The target is bacterial translation initiation factor IF-1.

Target sequence: MELDGEVVEALRNGYFRIALDGGHETLGYTAGKMRRYRIRIFPGDRVKIELSPYDLNRGRIVYRYK

Starting binder: SPDIVAMIRRMIRILYRAIRKMRAAGQGDPRVIERFQKRVDELEAMLDALEGAGSEDDDELEQIQDDLMDAMLALAEARAQQ

The predicted pose of the binder on its target:
Amino acid sequence: MELDGEVVEALRNGYFRIALDGGHETLGYTAGKMRRYRIRIFPGDRVKIELSPYDLNRGRIVYRYK
Amino acid sequence: SPDIVAMIRRMIRILYRAIRKMRAAGQGDPRVIERFQKRVDELEAMLDALEGAGSEDDDELEQIQDDLMDAMLALAEARAQQ
Repeated sequence: MELDGEVVEALRNGYFRIALDGGHETLGYTAGKMRRYRIRIFPGDRVKIELSPYDLNRGRIVYRYK
Repeated sequence: SPDIVAMIRRMIRILYRAIRKMRAAGQGDPRVIERFQKRVDELEAMLDALEGAGSEDDDELEQIQDDLMDAMLALAEARAQQ
């Protein structure tokens, strides 16, 4: 399931705290494709995140809007 | 990372439970059972890589995270079709 959200904070270990549209927070990491293209993520960025179907508190950031 | 290891072990448990249900029903497609068993082997290899690499190989950890997400999505899709 893909949802949109805003990056709140960069955390340790390459994780980011994401405030999902709808009010929930999740932890996201950048997808390998984004890392290979050196796409940087900062607080305030709008992102698309792919939630884990077995842990909705974790997801994979697959796109940075702009 | 303990969180990634715990999720991999949870996935393995889900797969073993699914395999047991298919075998008990007597109507499980052997090709689906084999695919789930192969997925278990892949997840166990991910555990071995994490234990061998530790937290020192960031590129390997990143690849395992992507592979784990892909595995979770594939499993959820396969179970929805059953």

All structures and effects on binding were computational predictions rather than measurements.

## Design 1: D57P

The binder loop change D57P was predicted to impair binding. D57 had no lasting target contact, yet the variant could not be placed reliably. Proline restricts the backbone and may have strained the approach to helix 3. The starting binder remained the baseline.

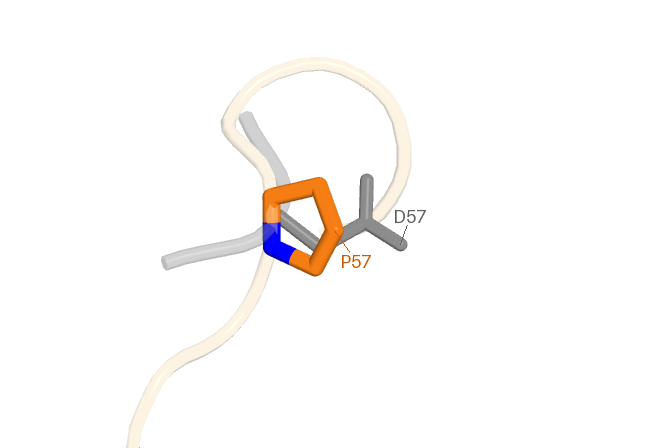
D57P, with the old side chain gray and the new orange; target residues, blue in close-ups, are too distant to appear. Throughout, dashed lines are the polar contacts of just the one model drawn; the description keeps to bonds found in a majority of the models.

## Design 2: M69H

M69H, in helix 3, had a neutral predicted effect and was not kept. Methionine had rested against target S52, G59 and R60. Histidine lay against target E50, S52 and R60 and hydrogen-bonded to E50, perhaps offsetting the cost of burying a more polar group.

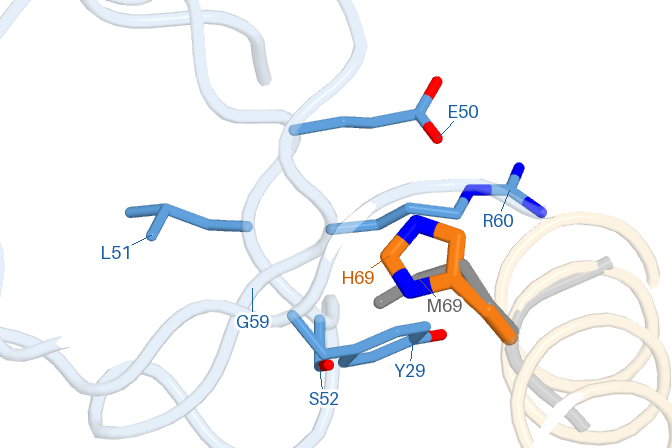
M69H among target Y29, E50, S52, G59 and R60.

## Design 3: M11L and Q65H

Combining M11L in helix 1 with Q65H in helix 3 had a negative predicted effect. Binder M11 had touched target Y54, while Q65 had hydrogen-bonded to target Y15 and Y29. No dependable complex emerged, and either change could have been responsible.

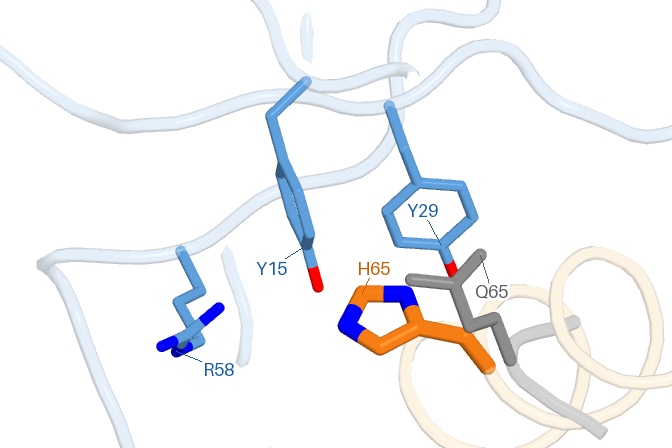
Q65H overlaid on the baseline pose, near target Y15, Y29 and R58.

## Design 4: E62D and M69V

E62D and M69V, both in helix 3, were together predicted to impair binding. Binder E62 had formed a salt bridge with target R35, and M69 had reached target S52 and R60. Shorter side chains may have fallen short, although the new arrangement was too uncertain to tell.

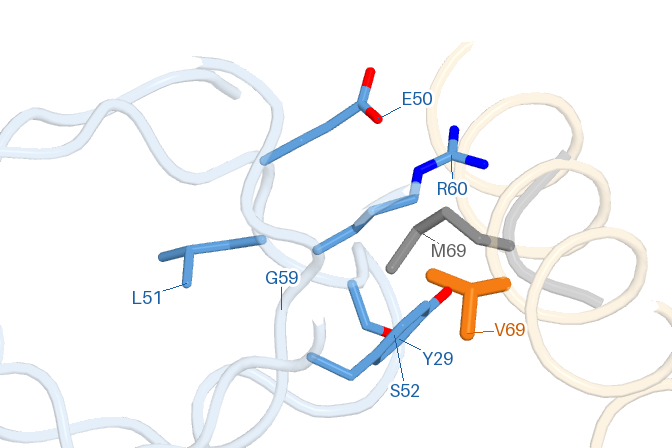
M69V overlaid on the baseline pose, near target E50, S52 and R60.

## Design 5: L73Y and A76G

The predicted effect of L73Y with A76G, in helix 3, was negative. Both original residues had leaned on target P53, with L73 also meeting target E50 and A76 target Y54. The variant found no clear placement; tyrosine may have crowded the site, or glycine loosened the helix.

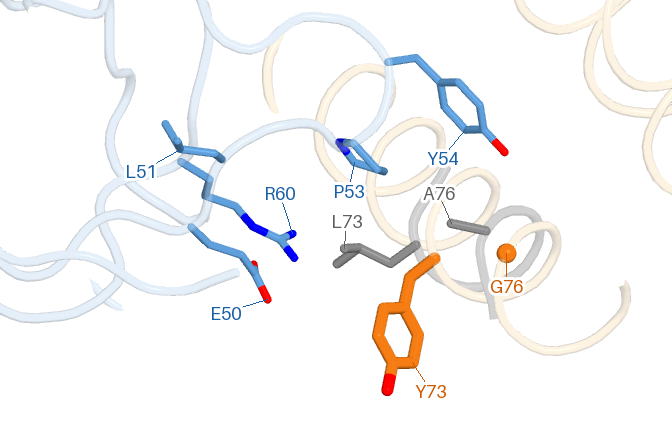
L73Y and A76G overlaid on the baseline pose, beside target E50, P53 and Y54.

## Design 6: D70Y

D70Y, in helix 3, was predicted to impair binding. Aspartate had formed a salt bridge with target R60, which neutral tyrosine cannot reproduce. The binder's position became uncertain, suggesting that this charge pair helped to anchor it.

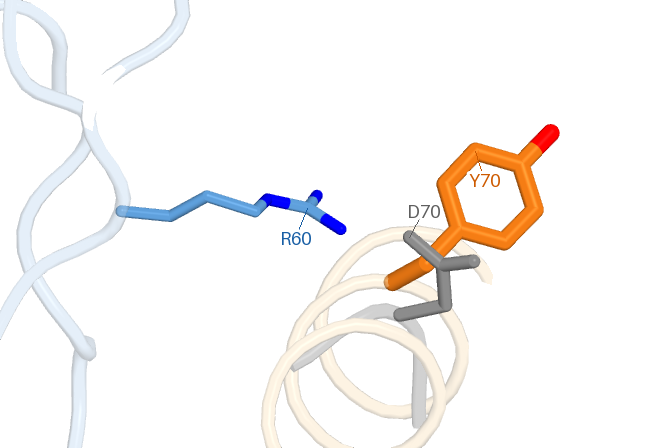
D70Y overlaid on the baseline pose, beside target R60.

## Design 7: M69Q

For M69Q, the predicted effect was negative, and no reliable interface formed. Glutamine approaches methionine in length, but its flexible, polar amide probably fitted less well against target S52, G59 and R60. Histidine's tolerance here thus did not extend to every polar residue.

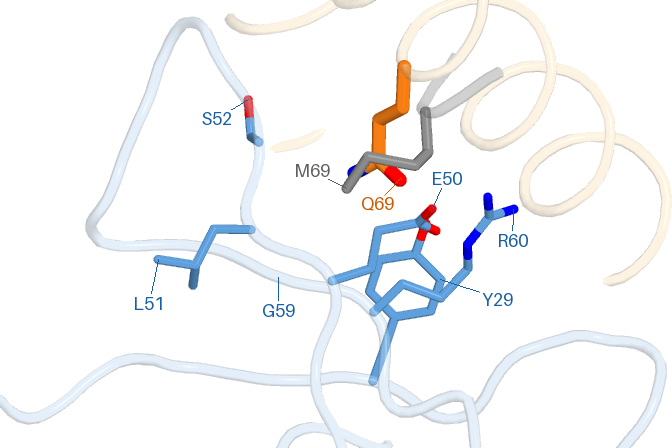
M69Q overlaid on the baseline pose, among target E50, S52, G59 and R60.

## Design 8: M69L and L73M

The reciprocal changes M69L and L73M were predicted to impair binding. Binder M69 had fitted beside target S52 and R60, and L73 beside target E50 and P53; the new contacts were unresolved. Because composition was unchanged, side-chain shape likely mattered at one or both sites.

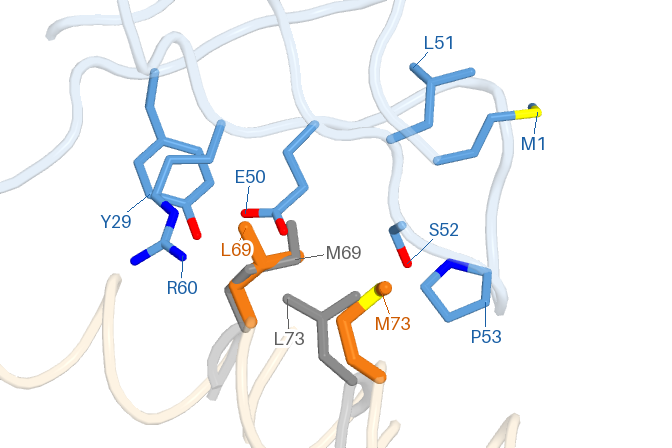
M69L and L73M near target E50, S52, P53 and R60.

## Design 9: D66Q and L73Y

Pairing D66Q with L73Y in helix 3 gave a negative predicted effect and an ill-defined complex. Binder D66 had hydrogen-bonded to the backbone of target G32 and formed a salt bridge with target R60. Glutamine removed the charge, but the accompanying tyrosine prevented assigning the loss to it.

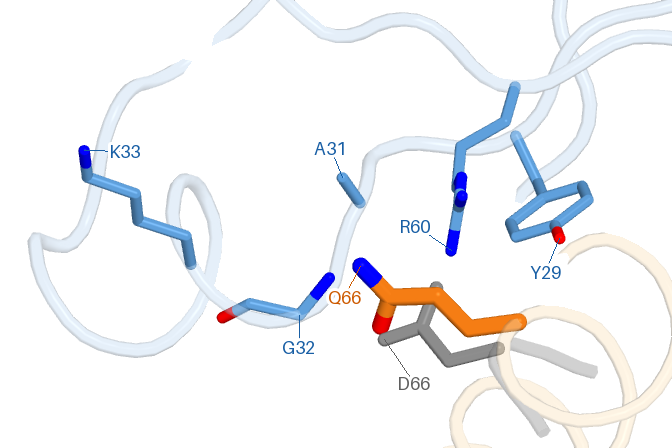
D66Q overlaid on the baseline pose, near target G32 and R60.

## Design 10: E62D and Q65E

E62D with Q65E left predicted binding about the same, and neither was kept. The binder adopted a different pose: D62 touched target G32 and paired with target R36, while E65 took over the salt bridge to target R35. These pairs may have compensated for losing glutamine's hydrogen bonds to target Y15 and Y29.

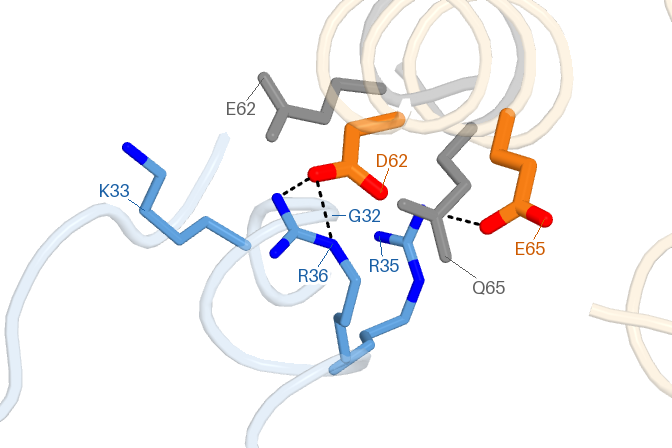
E62D and Q65E near target G32, R35 and R36, with the old binder overlaid on the new pose.

## Design 11: A76L and R79D

Late in helix 3, A76L and R79D were jointly predicted to impair binding. Binder A76 had nestled against target P53 and Y54, whereas R79 only grazed that tyrosine. Leucine may have been too bulky, but without a trustworthy structure the charge reversal remained a possible cause too.

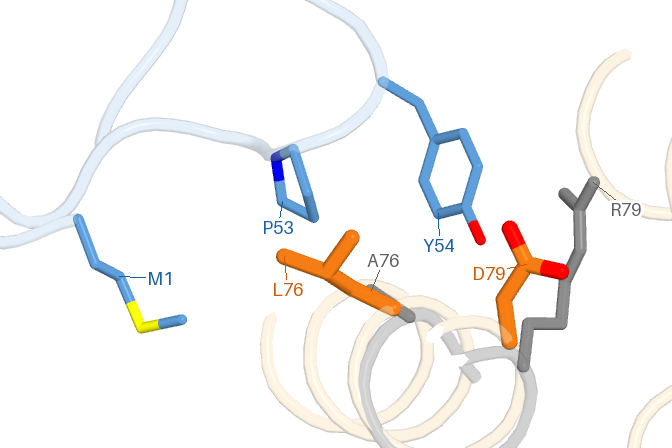
A76L and R79D beside target M1, P53 and Y54.

## Design 12: D66G

D66G alone had a negative predicted effect, leaving the binder's placement in doubt. Glycine has no carboxylate to offer target R60 or the backbone of target G32, and its flexibility may also have weakened helix 3.

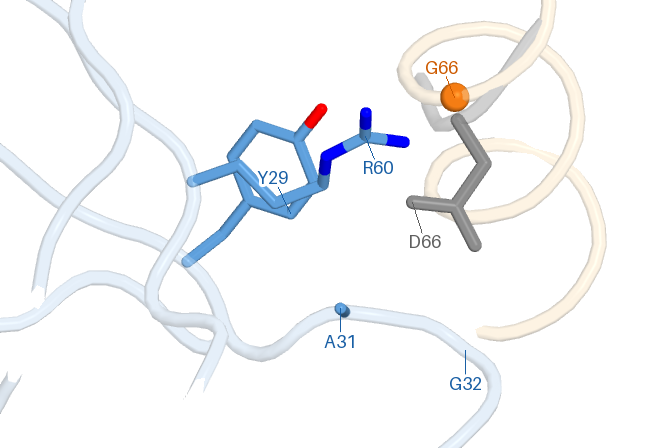
D66G overlaid on the baseline pose, near target G32 and R60.

## Design 13: E62Y and D66A

E62Y plus D66A was predicted to impair binding. The changes removed acidic partners of target R35 and R60, and no convincing complex resulted. Since alanine favors helices, lost polar contacts or tyrosine's bulk seemed likelier causes than a loosened backbone.

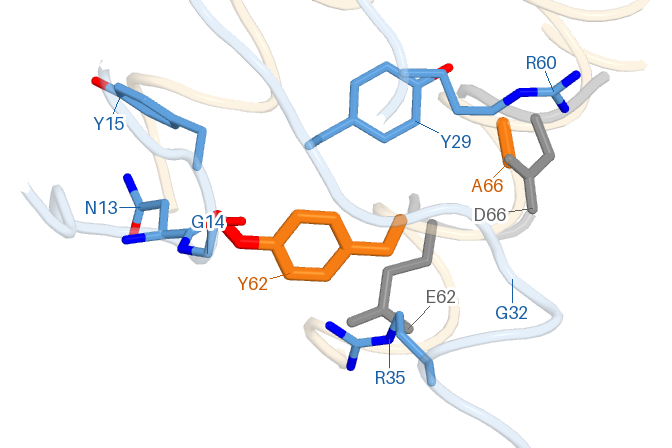
E62Y and D66A near target G32, R35 and R60.

## Design 14: R79L

R79L made little difference to predicted binding and was not retained. Leucine, like arginine, merely brushed target Y54, consistent with a peripheral position. Elsewhere, binder R10 gained a salt bridge to target D55, while binder D3 lost its bridge to target R58.

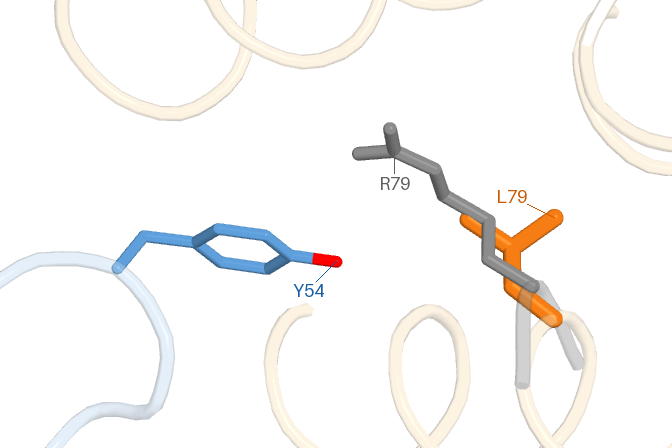
R79L beside target Y54.

## Design 15: E44S

E44S, in helix 2, was predicted to improve binding and entered the baseline. Neither side chain consistently touched the target. Binder M7 gained packing against target Y15 and R58, and binder D3 switched its salt bridge from target R58 to R12. The contacts did not explain how this remote change acted.

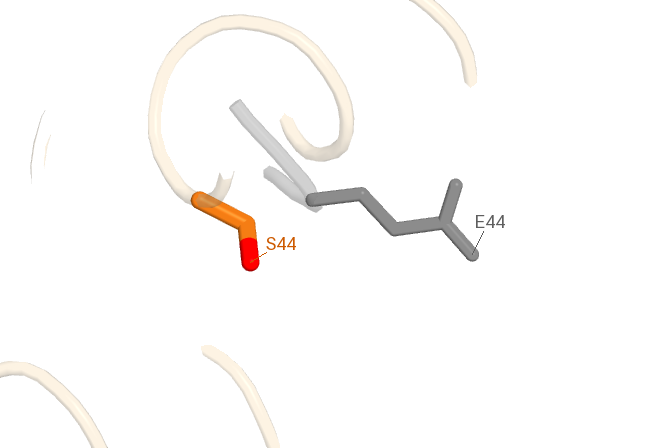
E44S, with no target residue near enough to show.

## Design 16: L75K

Against the new baseline, L75K in helix 3 had a strongly negative predicted effect. Leucine had only skimmed target Y54, so direct contact hardly explained why the variant lacked a credible placement. Charged lysine may have disturbed the binder's own hydrophobic packing.

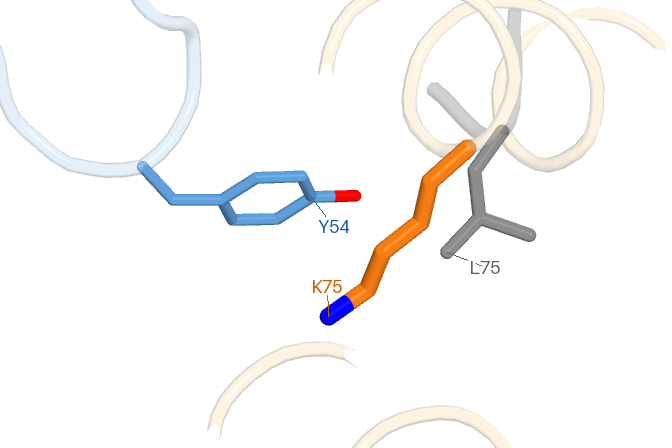
L75K beside target Y54.

## Design 17: D48N and M69H

The predicted effect of D48N in helix 2 with M69H was positive, and both joined E44S in the baseline. Binder position 48 made no persistent target contact before or after. H69 kept methionine's packing against target E50 and R60, gave up target L51 and S52, and added a hydrogen bond to E50. M69H had been neutral in the starting binder, so neither change could be credited alone.

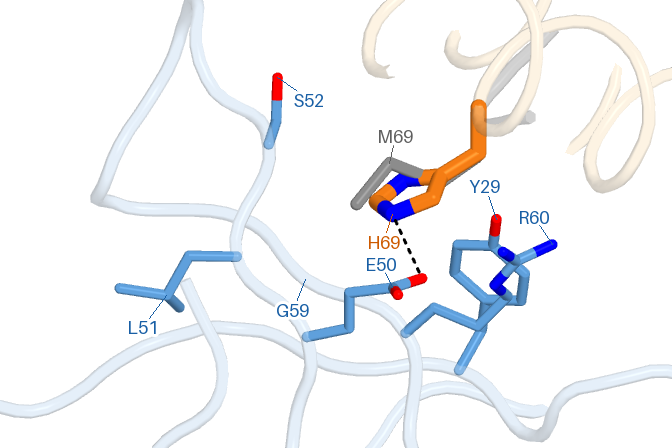
M69H among target E50, L51, S52 and R60.

## Design 18: E62H

E62H was predicted to improve binding and was carried forward. Histidine lost the salt bridge to target R35 but still lay against it, as flat rings often do with arginine. Meanwhile, binder P2 settled against target L11 and Y15 and made a backbone hydrogen bond with target N13, which binder S1 and D3 released. The benefit may therefore have been partly indirect.

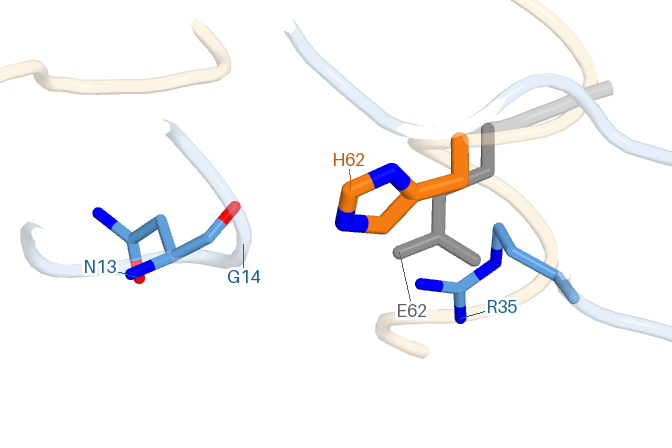
E62H near target N13, G14 and R35.

## Design 19: Q65A and D66G

Q65A with D66G was predicted to impair binding severely, so the baseline stood. A65 lost glutamine's hydrogen bond and packing with target Y15 and scarcely reached target Y29. G66 retained a backbone hydrogen bond to target R60 but lost the salt bridge and the bond to target G32. New hydrogen bonds from binder H62 and H69, to target T30 and Y29 respectively, apparently could not compensate.

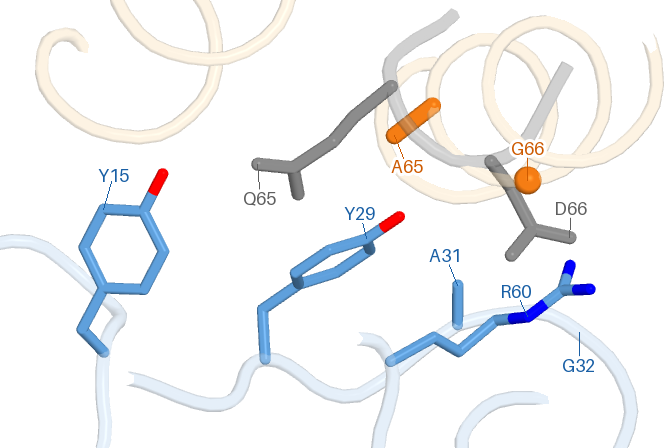
Q65A and D66G near target Y15, Y29, G32 and R60.

## What the predictions favor

Design 18, carrying E44S, D48N, E62H and M69H, was the best overall, with a confidently modelled interface and far better predicted binding than the start.

Final binder: SPDIVAMIRRMIRILYRAIRKMRAAGQGDPRVIERFQKRVDELSAMLNALEGAGSEDDDELHQIQDDLHDAMLALAEARAQQ

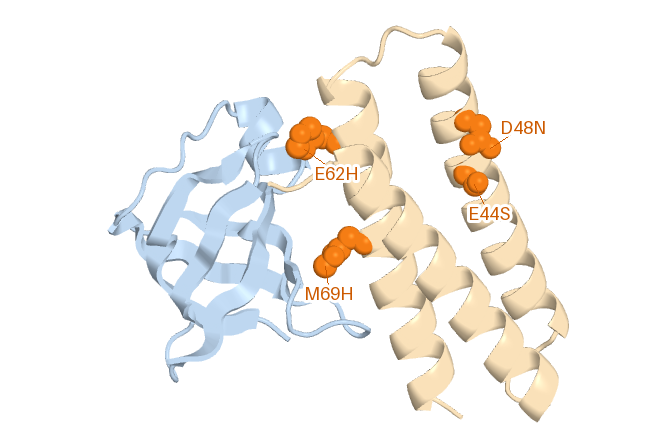
The final complex, with the target pale blue, the binder pale orange and side chains that differ from the start as orange spheres.

The predictions favor an interface carried by binder helix 3. Aspartates at 66 and 70 pair with target R60, and glutamine at 65 engages target Y15 and Y29. Position 69 suits methionine or a histidine that hydrogen-bonds to target E50. At 62, histidine is preferred to glutamate beside target R35, which pairs with binder D59 in the final model.

Nonpolar binder residues M72, L73 and the small A76 cover the patch around target P53 and Y54, helped by I14 and A18 from helix 1. Binder P2, I4 and M7 gather around target Y15.

The predictions argue against removing either central aspartate, or introducing glutamine at 69, lysine at 75 or proline at 57. Replacing L73 or A76, or putting valine or leucine at 69, also looked unfavorable, though only in combinations. Positions away from the target deserve attention too, with serine favored over glutamate at 44.